# Substitutions in a nanobody directed at a DnaJ domain

A histidine is the lone loop residue in an otherwise helical site on the target, a DnaJ domain-containing protein from an unclassified Endozoicomonas. The sequence used may be a single domain of that protein, and the binder is a 122-residue nanobody. All structures and binding effects reported here are computed, and none is measured.

Target sequence: MTHIAQLLERYNRLLIDPNLSDFKIQGIPGRDEFRKKYKKLVLRIHPDKAGKDKEELFKTIFPICEELMEKL

Starting nanobody: QVQLQESGGGLVQAGGSLRLSCAASGNFFRPLETGWYRQAPGKERELVAGIFKTGVTIYADSVKGRFTISRDNAKNTVYLQMNSLKPEDTAVYYCAVRRLGRSRPPRLLRYWGQGTQVTVSS

Here is the predicted structure of the unmutated complex.
Amino acid sequence: MTHIAQLLERYNRLLIDPNLSDFKIQGIPGRDEFRKKYKKLVLRIHPDKAGKDKEELFKTIFPICEELMEKL
Amino acid sequence: QVQLQESGGGLVQAGGSLRLSCAASGNFFRPLETGWYRQAPGKERELVAGIFKTGVTIYADSVKGRFTISRDNAKNTVYLQMNSLKPEDTAVYYCAVRRLGRSRPPRLLRYWGQGTQVTVSS
Repeated sequence: MTHIAQLLERYNRLLIDPNLSDFKIQGIPGRDEFRKKYKKLVLRIHPDKAGKDKEELFKTIFPICEELMEKL
Repeated sequence: QVQLQESGGGLVQAGGSLRLSCAASGNFFRPLETGWYRQAPGKERELVAGIFKTGVTIYADSVKGRFTISRDNAKNTVYLQMNSLKPEDTAVYYCAVRRLGRSRPPRLLRYWGQGTQVTVSS
């Protein structure tokens, strides 16, 4: 399993909330495709917009998303 | 020992423009996010714009299309270009950065600047 595929698997595993299921990714996306999804996800879970309930998700998934942006 | 310095605030007429700068020193190299926040009198501080380490940007709905956040990594500086200013944009504008701490589990650490006043007259 490639490093990118491992990152995506971790990314998907963190999206437990059913209201965030649309952000799950199957396969390897293009960089622009992922960038658009990442931008929308950040808006949904940013602690200063979504409140404290999403803070743990934000801090765990964000580093993975940043690495995906670098590798894709 | 960590210092953020905002600049570029002032008085401007409605429809005008201002460019805010946030210069970082110390341990702020490569934060996860740098953001601009504002607080008007009698209101809570709100996120205006953010820029992430990889260049992804976010904006509050109230400023989309008018404000642009950008970054100059060589100068360790983040900018907020504010166009088509309205009296409702009057506030103290704060720069803030976020980092992940090195503890386990890691904590989100946030550091604030002192703020710069923006006043938009009609």

Residues are numbered sequentially along each chain, without an antibody numbering scheme. The histidine is target H46, and the site also includes hydrophobic Y38, V42, F58 and F62, acidic D48 and E66, and basic K39 and K59. Each round makes substitutions in the nanobody baseline, the best design up to that point.

## Round 1: K53I, R98N, R107H

With K53I in CDR2 and R98N and R107H in CDR3, the design is predicted to bind worse and is discarded. In the baseline, R98 forms a salt bridge with target D48, while K53 only grazes target E66 and E70, and R107 grazes target K59. Neutral asparagine cannot keep that salt bridge, but the variant has no reliable modelled pose, so the cause is uncertain.

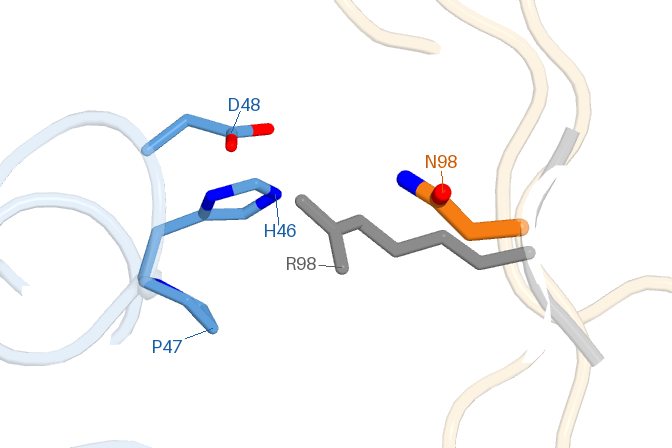
R98N near target H46, P47 and D48, with the old side chain gray, the new one orange and target residues blue. Here and below, any dashes link polar atoms that lie close in one sampled model; the text counts only contacts that most of the models share.

## Round 2: T34I, T54S, R110K

Computed binding goes up with T34I in CDR1, T54S in CDR2 and R110K in CDR3, and all three are carried forward. Serine keeps the threonine's hydrogen bonds to target E66 and its contact with M69, giving up only the packing against E66. Lysine preserves the salt bridge to target D48, and position 34 stays off the interface. Binder L100 newly meets target K59, but these modest shifts do not identify the source of the gain.

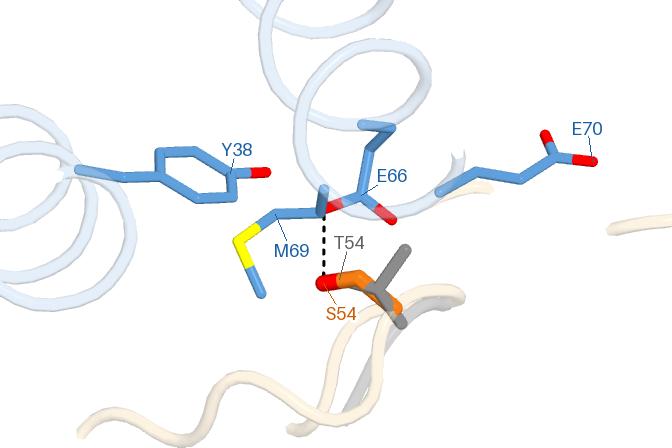
T54S with target Y38, E66, M69 and E70.

## Round 3: L32V

L32V in CDR1 is computed to be favorable and joins the baseline. Leucine lies against target F62 alone, whereas valine reaches both F58 and F62. The shorter side chain may sit more snugly between these aromatic rings. Elsewhere, binder R98 gains contact with target P47, while binder L47 and I58 lose target K49 and V42, respectively.

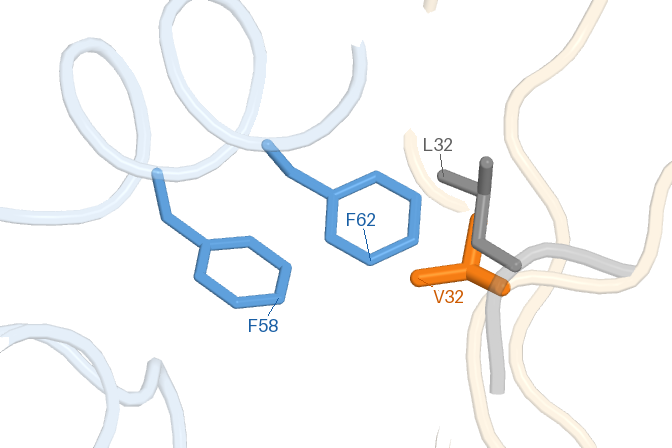
L32V beside target F58 and F62.

## Round 4: F52Y, I58L, R107Y

The combination of F52Y and I58L in CDR2 with R107Y in CDR3 ranks far lower and is dropped. Tyrosine at 52 keeps target V42 and F62 but loses F58, and leucine at 58 trades target H46 for V42. Position 107 remains peripheral. Binder K53 gains a backbone hydrogen bond to target E66, which does not rescue the design. A hydroxyl on the hydrophobic patch may be costly, though this round does not isolate it.

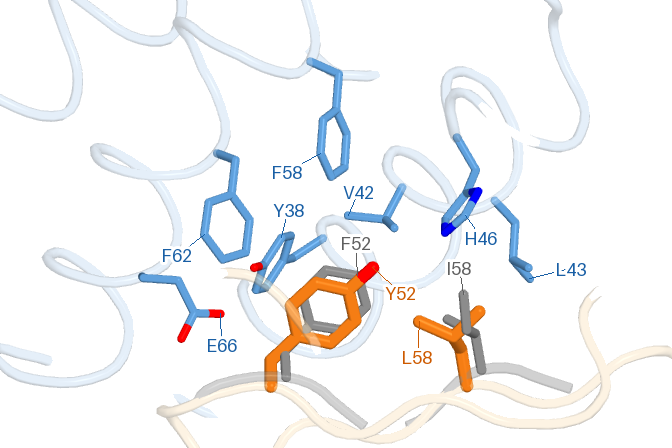
F52Y and I58L among target Y38, V42, L43, H46, F58, F62 and E66.

## Round 5: F28I, F52L, K53R, R99Y

The modelled interface improves with F28I in CDR1, F52L and K53R in CDR2, and R99Y in CDR3, giving a new baseline. Leucine at 52 keeps target V42, gains Y38 and leaves F58 and F62. Arginine at 53 now lies against target F62, where lysine only brushed E66, and binder I58 regains target V42. Positions 28 and 99 make no lasting contact. The CDR2 pair may cover the hydrophobic patch better, but the gain belongs to the set.

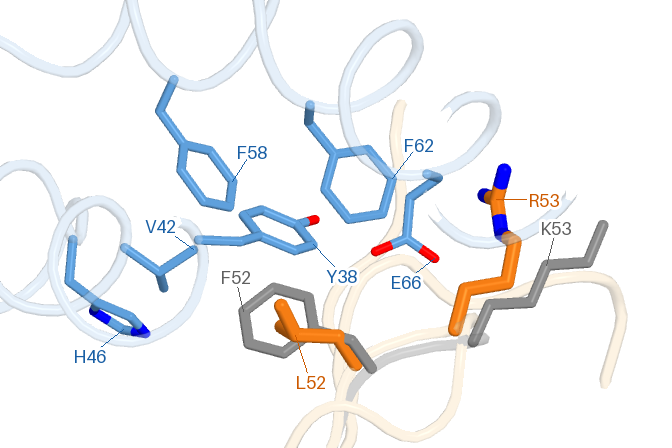
F52L and K53R with target Y38, V42, H46, F58, F62 and E66.

## Round 6: E33Q, V56M, P106D

E33Q in CDR1, V56M in CDR2 and P106D in CDR3 send computed binding sharply down and are not kept. Glutamine retains the hydrogen bond to target H46 but no longer rests against it. Methionine adds target R35 to the valine's contacts with Y38, K39 and M69, while binder I58 loses target L43. The backbone hydrogen bond from 106 to target K59 survives. Losing proline may loosen CDR3, since the contact changes seem too small to explain the drop.

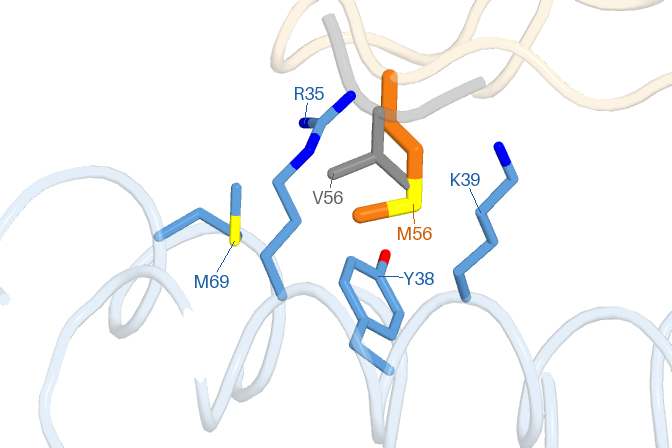
V56M with target R35, Y38, K39 and M69.

## Round 7: L100V

L100V in CDR3 leaves predicted binding about the same, and the baseline keeps leucine. The leucine rests against target K59, whereas the shorter valine makes no lasting contact. That interaction therefore appears to contribute little.

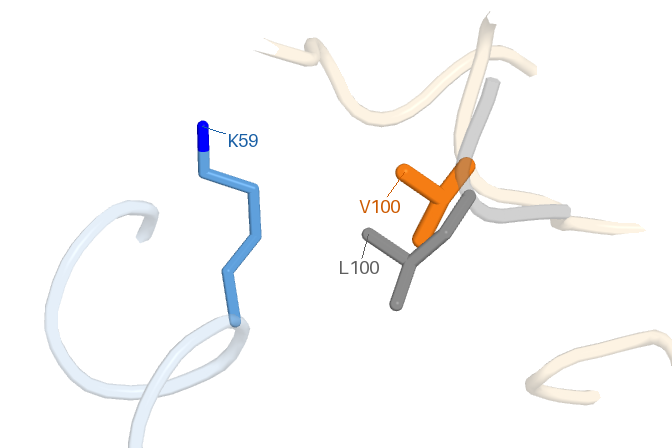
L100V near target K59.

## Round 8: V32L, S103G, L109I, K110R

A design with V32L in CDR1 and S103G, L109I and K110R in CDR3 is predicted to bind much worse and is set aside. Leucine at 32 loses target F58, reversing the gain of round 3. Arginine keeps the salt bridge to target D48, and positions 103 and 109 stay off the interface. Nearby contacts shift: binder L52 takes over target F62 from R53, and binder V56 loses target M69. The result fits a preference for valine at 32, though the other substitutions may contribute.

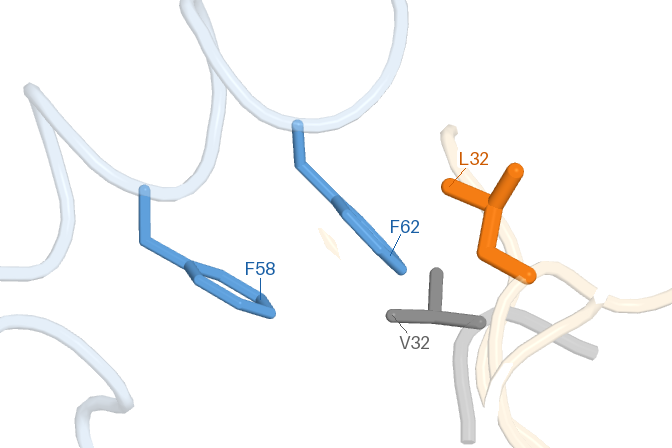
V32L beside target F58 and F62.

## Round 9: V32I, L52D, R98N, L108V

V32I in CDR1, L52D in CDR2, and R98N and L108V in CDR3 are together computed to be strongly unfavorable, and the baseline stands. No dependable pose emerges, so only the old contacts offer clues. Aspartate replaces a leucine lying against target Y38 and V42, a poor setting for a charge. Asparagine removes the charge paired with target D48. Binder V32 and L108, which both contact target F58, also change shape.

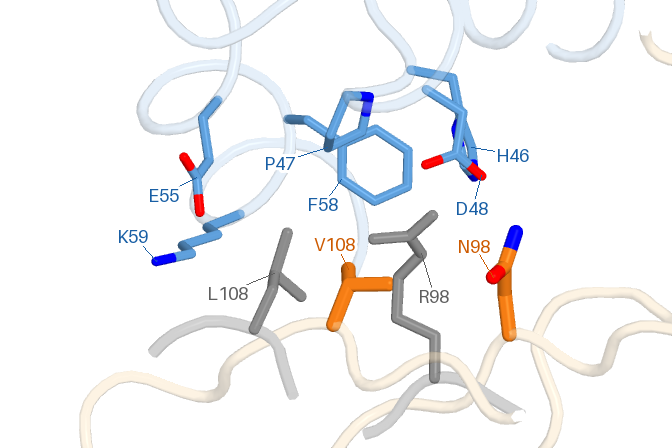
L108V and R98N with target H46, P47, D48, E55, F58 and K59.

## Round 10: E33L, R98E, R107S

With E33L in CDR1 and R98E and R107S in CDR3, the design ranks higher and becomes the baseline. Leucine at 33 gives up the hydrogen bond to target H46, and glutamate at 98 now supplies one. E98 loses the arginine's contact with target P47 and its salt bridge to D48, placing a negative charge near that aspartate. Position 107 still only skims target K59.

In CDR2, R53, V56 and I58 gain target E66, R35 and K39, respectively. The relocated histidine bond and broader CDR2 contact may outweigh the repulsion, but no substitution is isolated.

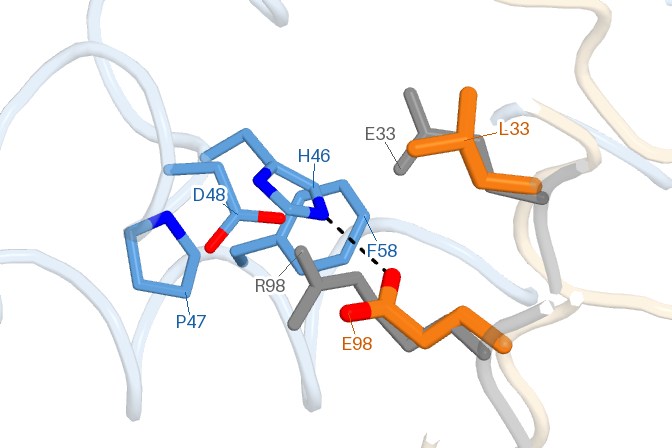
R98E and E33L with target H46, P47, D48 and F58.

## Round 11: L52Y

The modelled interface deteriorates markedly with L52Y in CDR2, so leucine stays. Tyrosine keeps target V42 and exchanges Y38 for F58 and F62. Binder V56, I58 and L47 lose target R35, K39 and K49, respectively. Phenylalanine made the same contacts in earlier baselines, so a ring can be accommodated here. Its bulk, combined with the hydroxyl, may displace the neighboring binder residues.

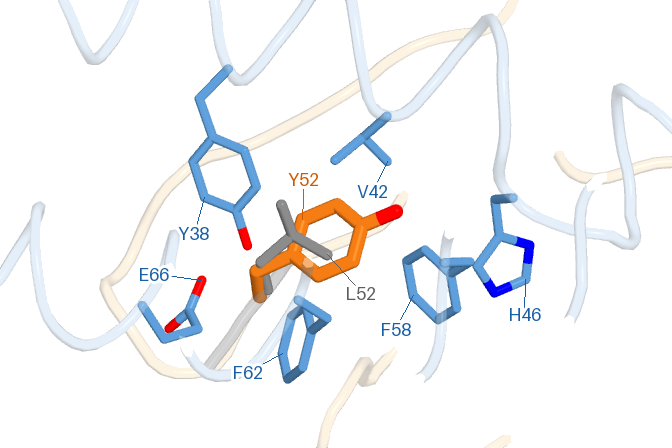
L52Y among target Y38, V42, H46, F58, F62 and E66.

## Round 12: L52H, S54R, Y59F, P106F

Computed binding goes down steeply with L52H, S54R and Y59F in CDR2 and P106F in CDR3, and none is retained. Histidine trades target Y38 for F58. Arginine at 54 replaces the serine's hydrogen bonds to target E66 with a salt bridge, but approaches positively charged target R31. Binder F59 gains a backbone hydrogen bond to target K49, and F106 adds packing against target K59. Binder R53 and D61 also form new salt bridges, while V56 loses target Y38 and M69. The added polar contacts apparently fail to offset the lost hydrophobic ones.

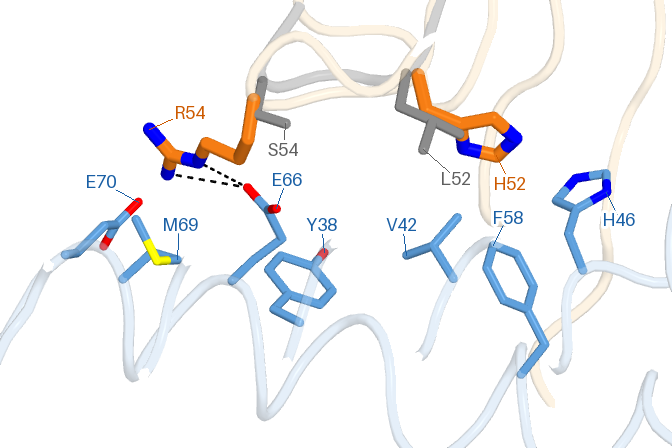
S54R and L52H, with the old binder laid onto the new pose, near target Y38, V42, H46, F58, E66, M69 and E70.

## Round 13: S54T, T57D, L100N

S54T and T57D in CDR2, with L100N in CDR3, rank far lower and are discarded. The pose is too uncertain to yield new contacts. Threonine at 54 bonded to target E66 in the starting design, and the contact of L100 with target K59 appeared dispensable in round 7. The new charge at 57, which previously just brushed target K39, is one suspect, but the cause remains unresolved.

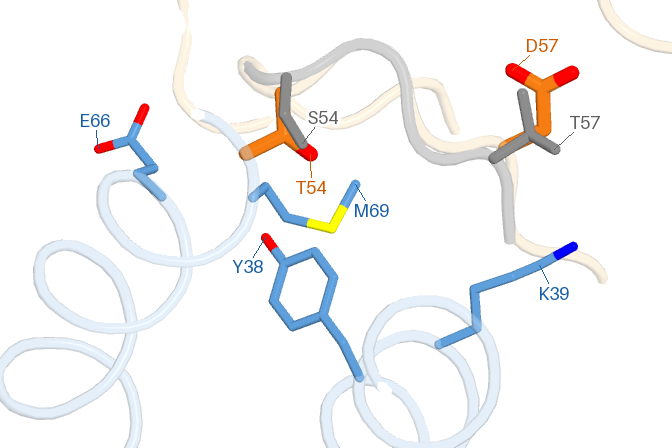
S54T and T57D with target Y38, K39, E66 and M69.

## Round 14: L108E

The L108E variant in CDR3 is predicted to bind worse, and leucine is retained. Leucine lies against target P47, E55, F58 and K59, whereas glutamate holds no stable contact. A carboxylate probably suits neither the nonpolar surface nor the nearby target E55, despite the adjacent lysine.

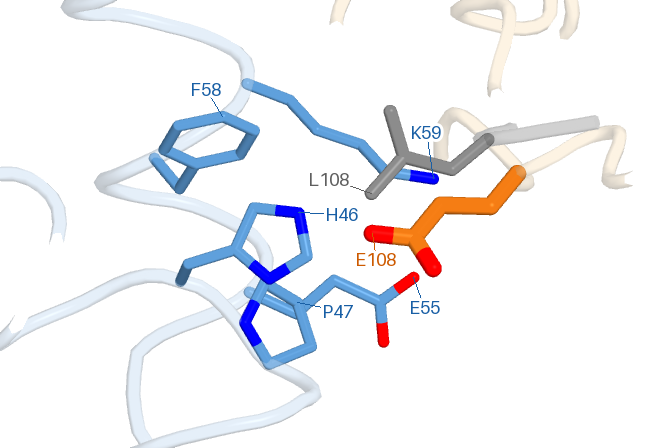
L108E with target H46, P47, E55, F58 and K59.

## Round 15: L52V, R53D, L100V

L52V and R53D in CDR2, together with L100V in CDR3, are computed to be highly unfavorable and are dropped. Valine at 52 leaves target Y38 and V42 for F62. Aspartate loses the arginine's packing against target F62 and E66 and brings its own negative charge close to E66. V100 again loses target K59, but that substitution is neutral alone, so the CDR2 pair is the likelier cause.

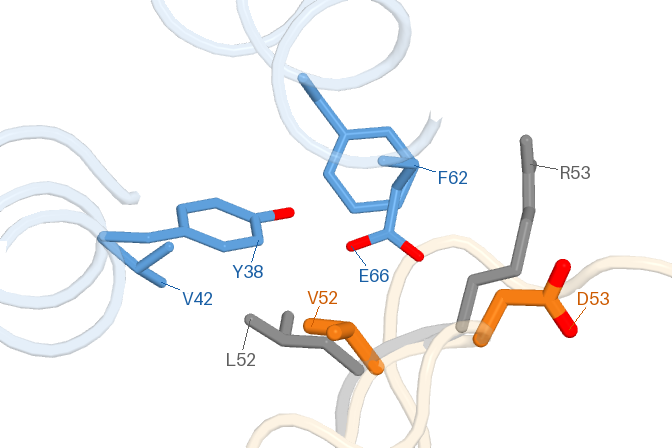
L52V and R53D with target Y38, V42, F62 and E66.

## Round 16: E98L, G101L, S103G

With E98L, G101L and S103G, all in CDR3, the modelled interface deteriorates greatly and the baseline is unchanged. Leucine at 98 contacts target P47 and removes the repulsion with D48, but cannot hydrogen bond to H46. Binder Y37 loses its hydrogen bond to target D48, although K110 gains a salt bridge to target E55. Positions 101 and 103 stay off the interface. Losing the polar anchors around H46 may explain the drop, as may altered loop flexibility.

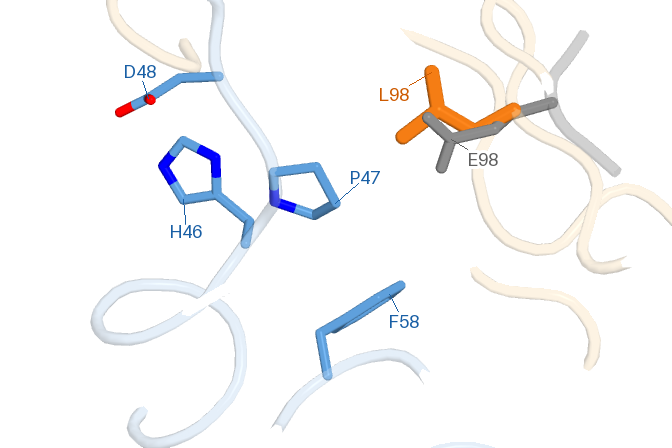
E98L with target H46, P47, D48 and F58.

## What the predictions favor

The best design overall comes from round 10 and carries the substitutions of rounds 2, 3, 5 and 10. It ranks far higher than the start, and its interface is predicted with confidence.

Final nanobody: QVQLQESGGGLVQAGGSLRLSCAASGNIFRPVLIGWYRQAPGKERELVAGILRSGVTIYADSVKGRFTISRDNAKNTVYLQMNSLKPEDTAVYYCAVEYLGRSRPPSLLKYWGQGTQVTVSS

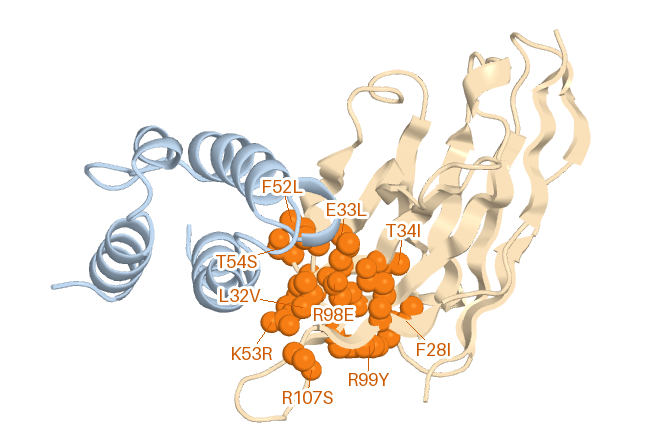
The whole final complex, with the target pale blue, the binder pale orange and side chains that differ from the start as orange spheres.

The predictions favor aliphatic side chains on the target's hydrophobic patch: binder V32 against target F58 and F62, L52 against Y38 and V42, and L108 against P47 and F58. These preferences have the firmest support, because each position has a single-substitution test. Binder V56 and I58 extend the contact around target K39, while position 100 tolerates a shorter side chain.

The favored polar arrangement rests on grouped substitutions and retained contacts. Target H46 takes a hydrogen bond from binder E98, and target D48 pairs with framework Y37 and positively charged K110. Target E66 is met by the small hydroxyl side chain of binder S54 and by R53, and the backbone of binder P106 bonds to target K59.

The predictions argue against leucine at binder position 32, tyrosine at 52 and glutamate at 108. More tentatively, they disfavor polar residues at 52, an acid at 53, and extra salt bridges gained at the expense of hydrophobic contact.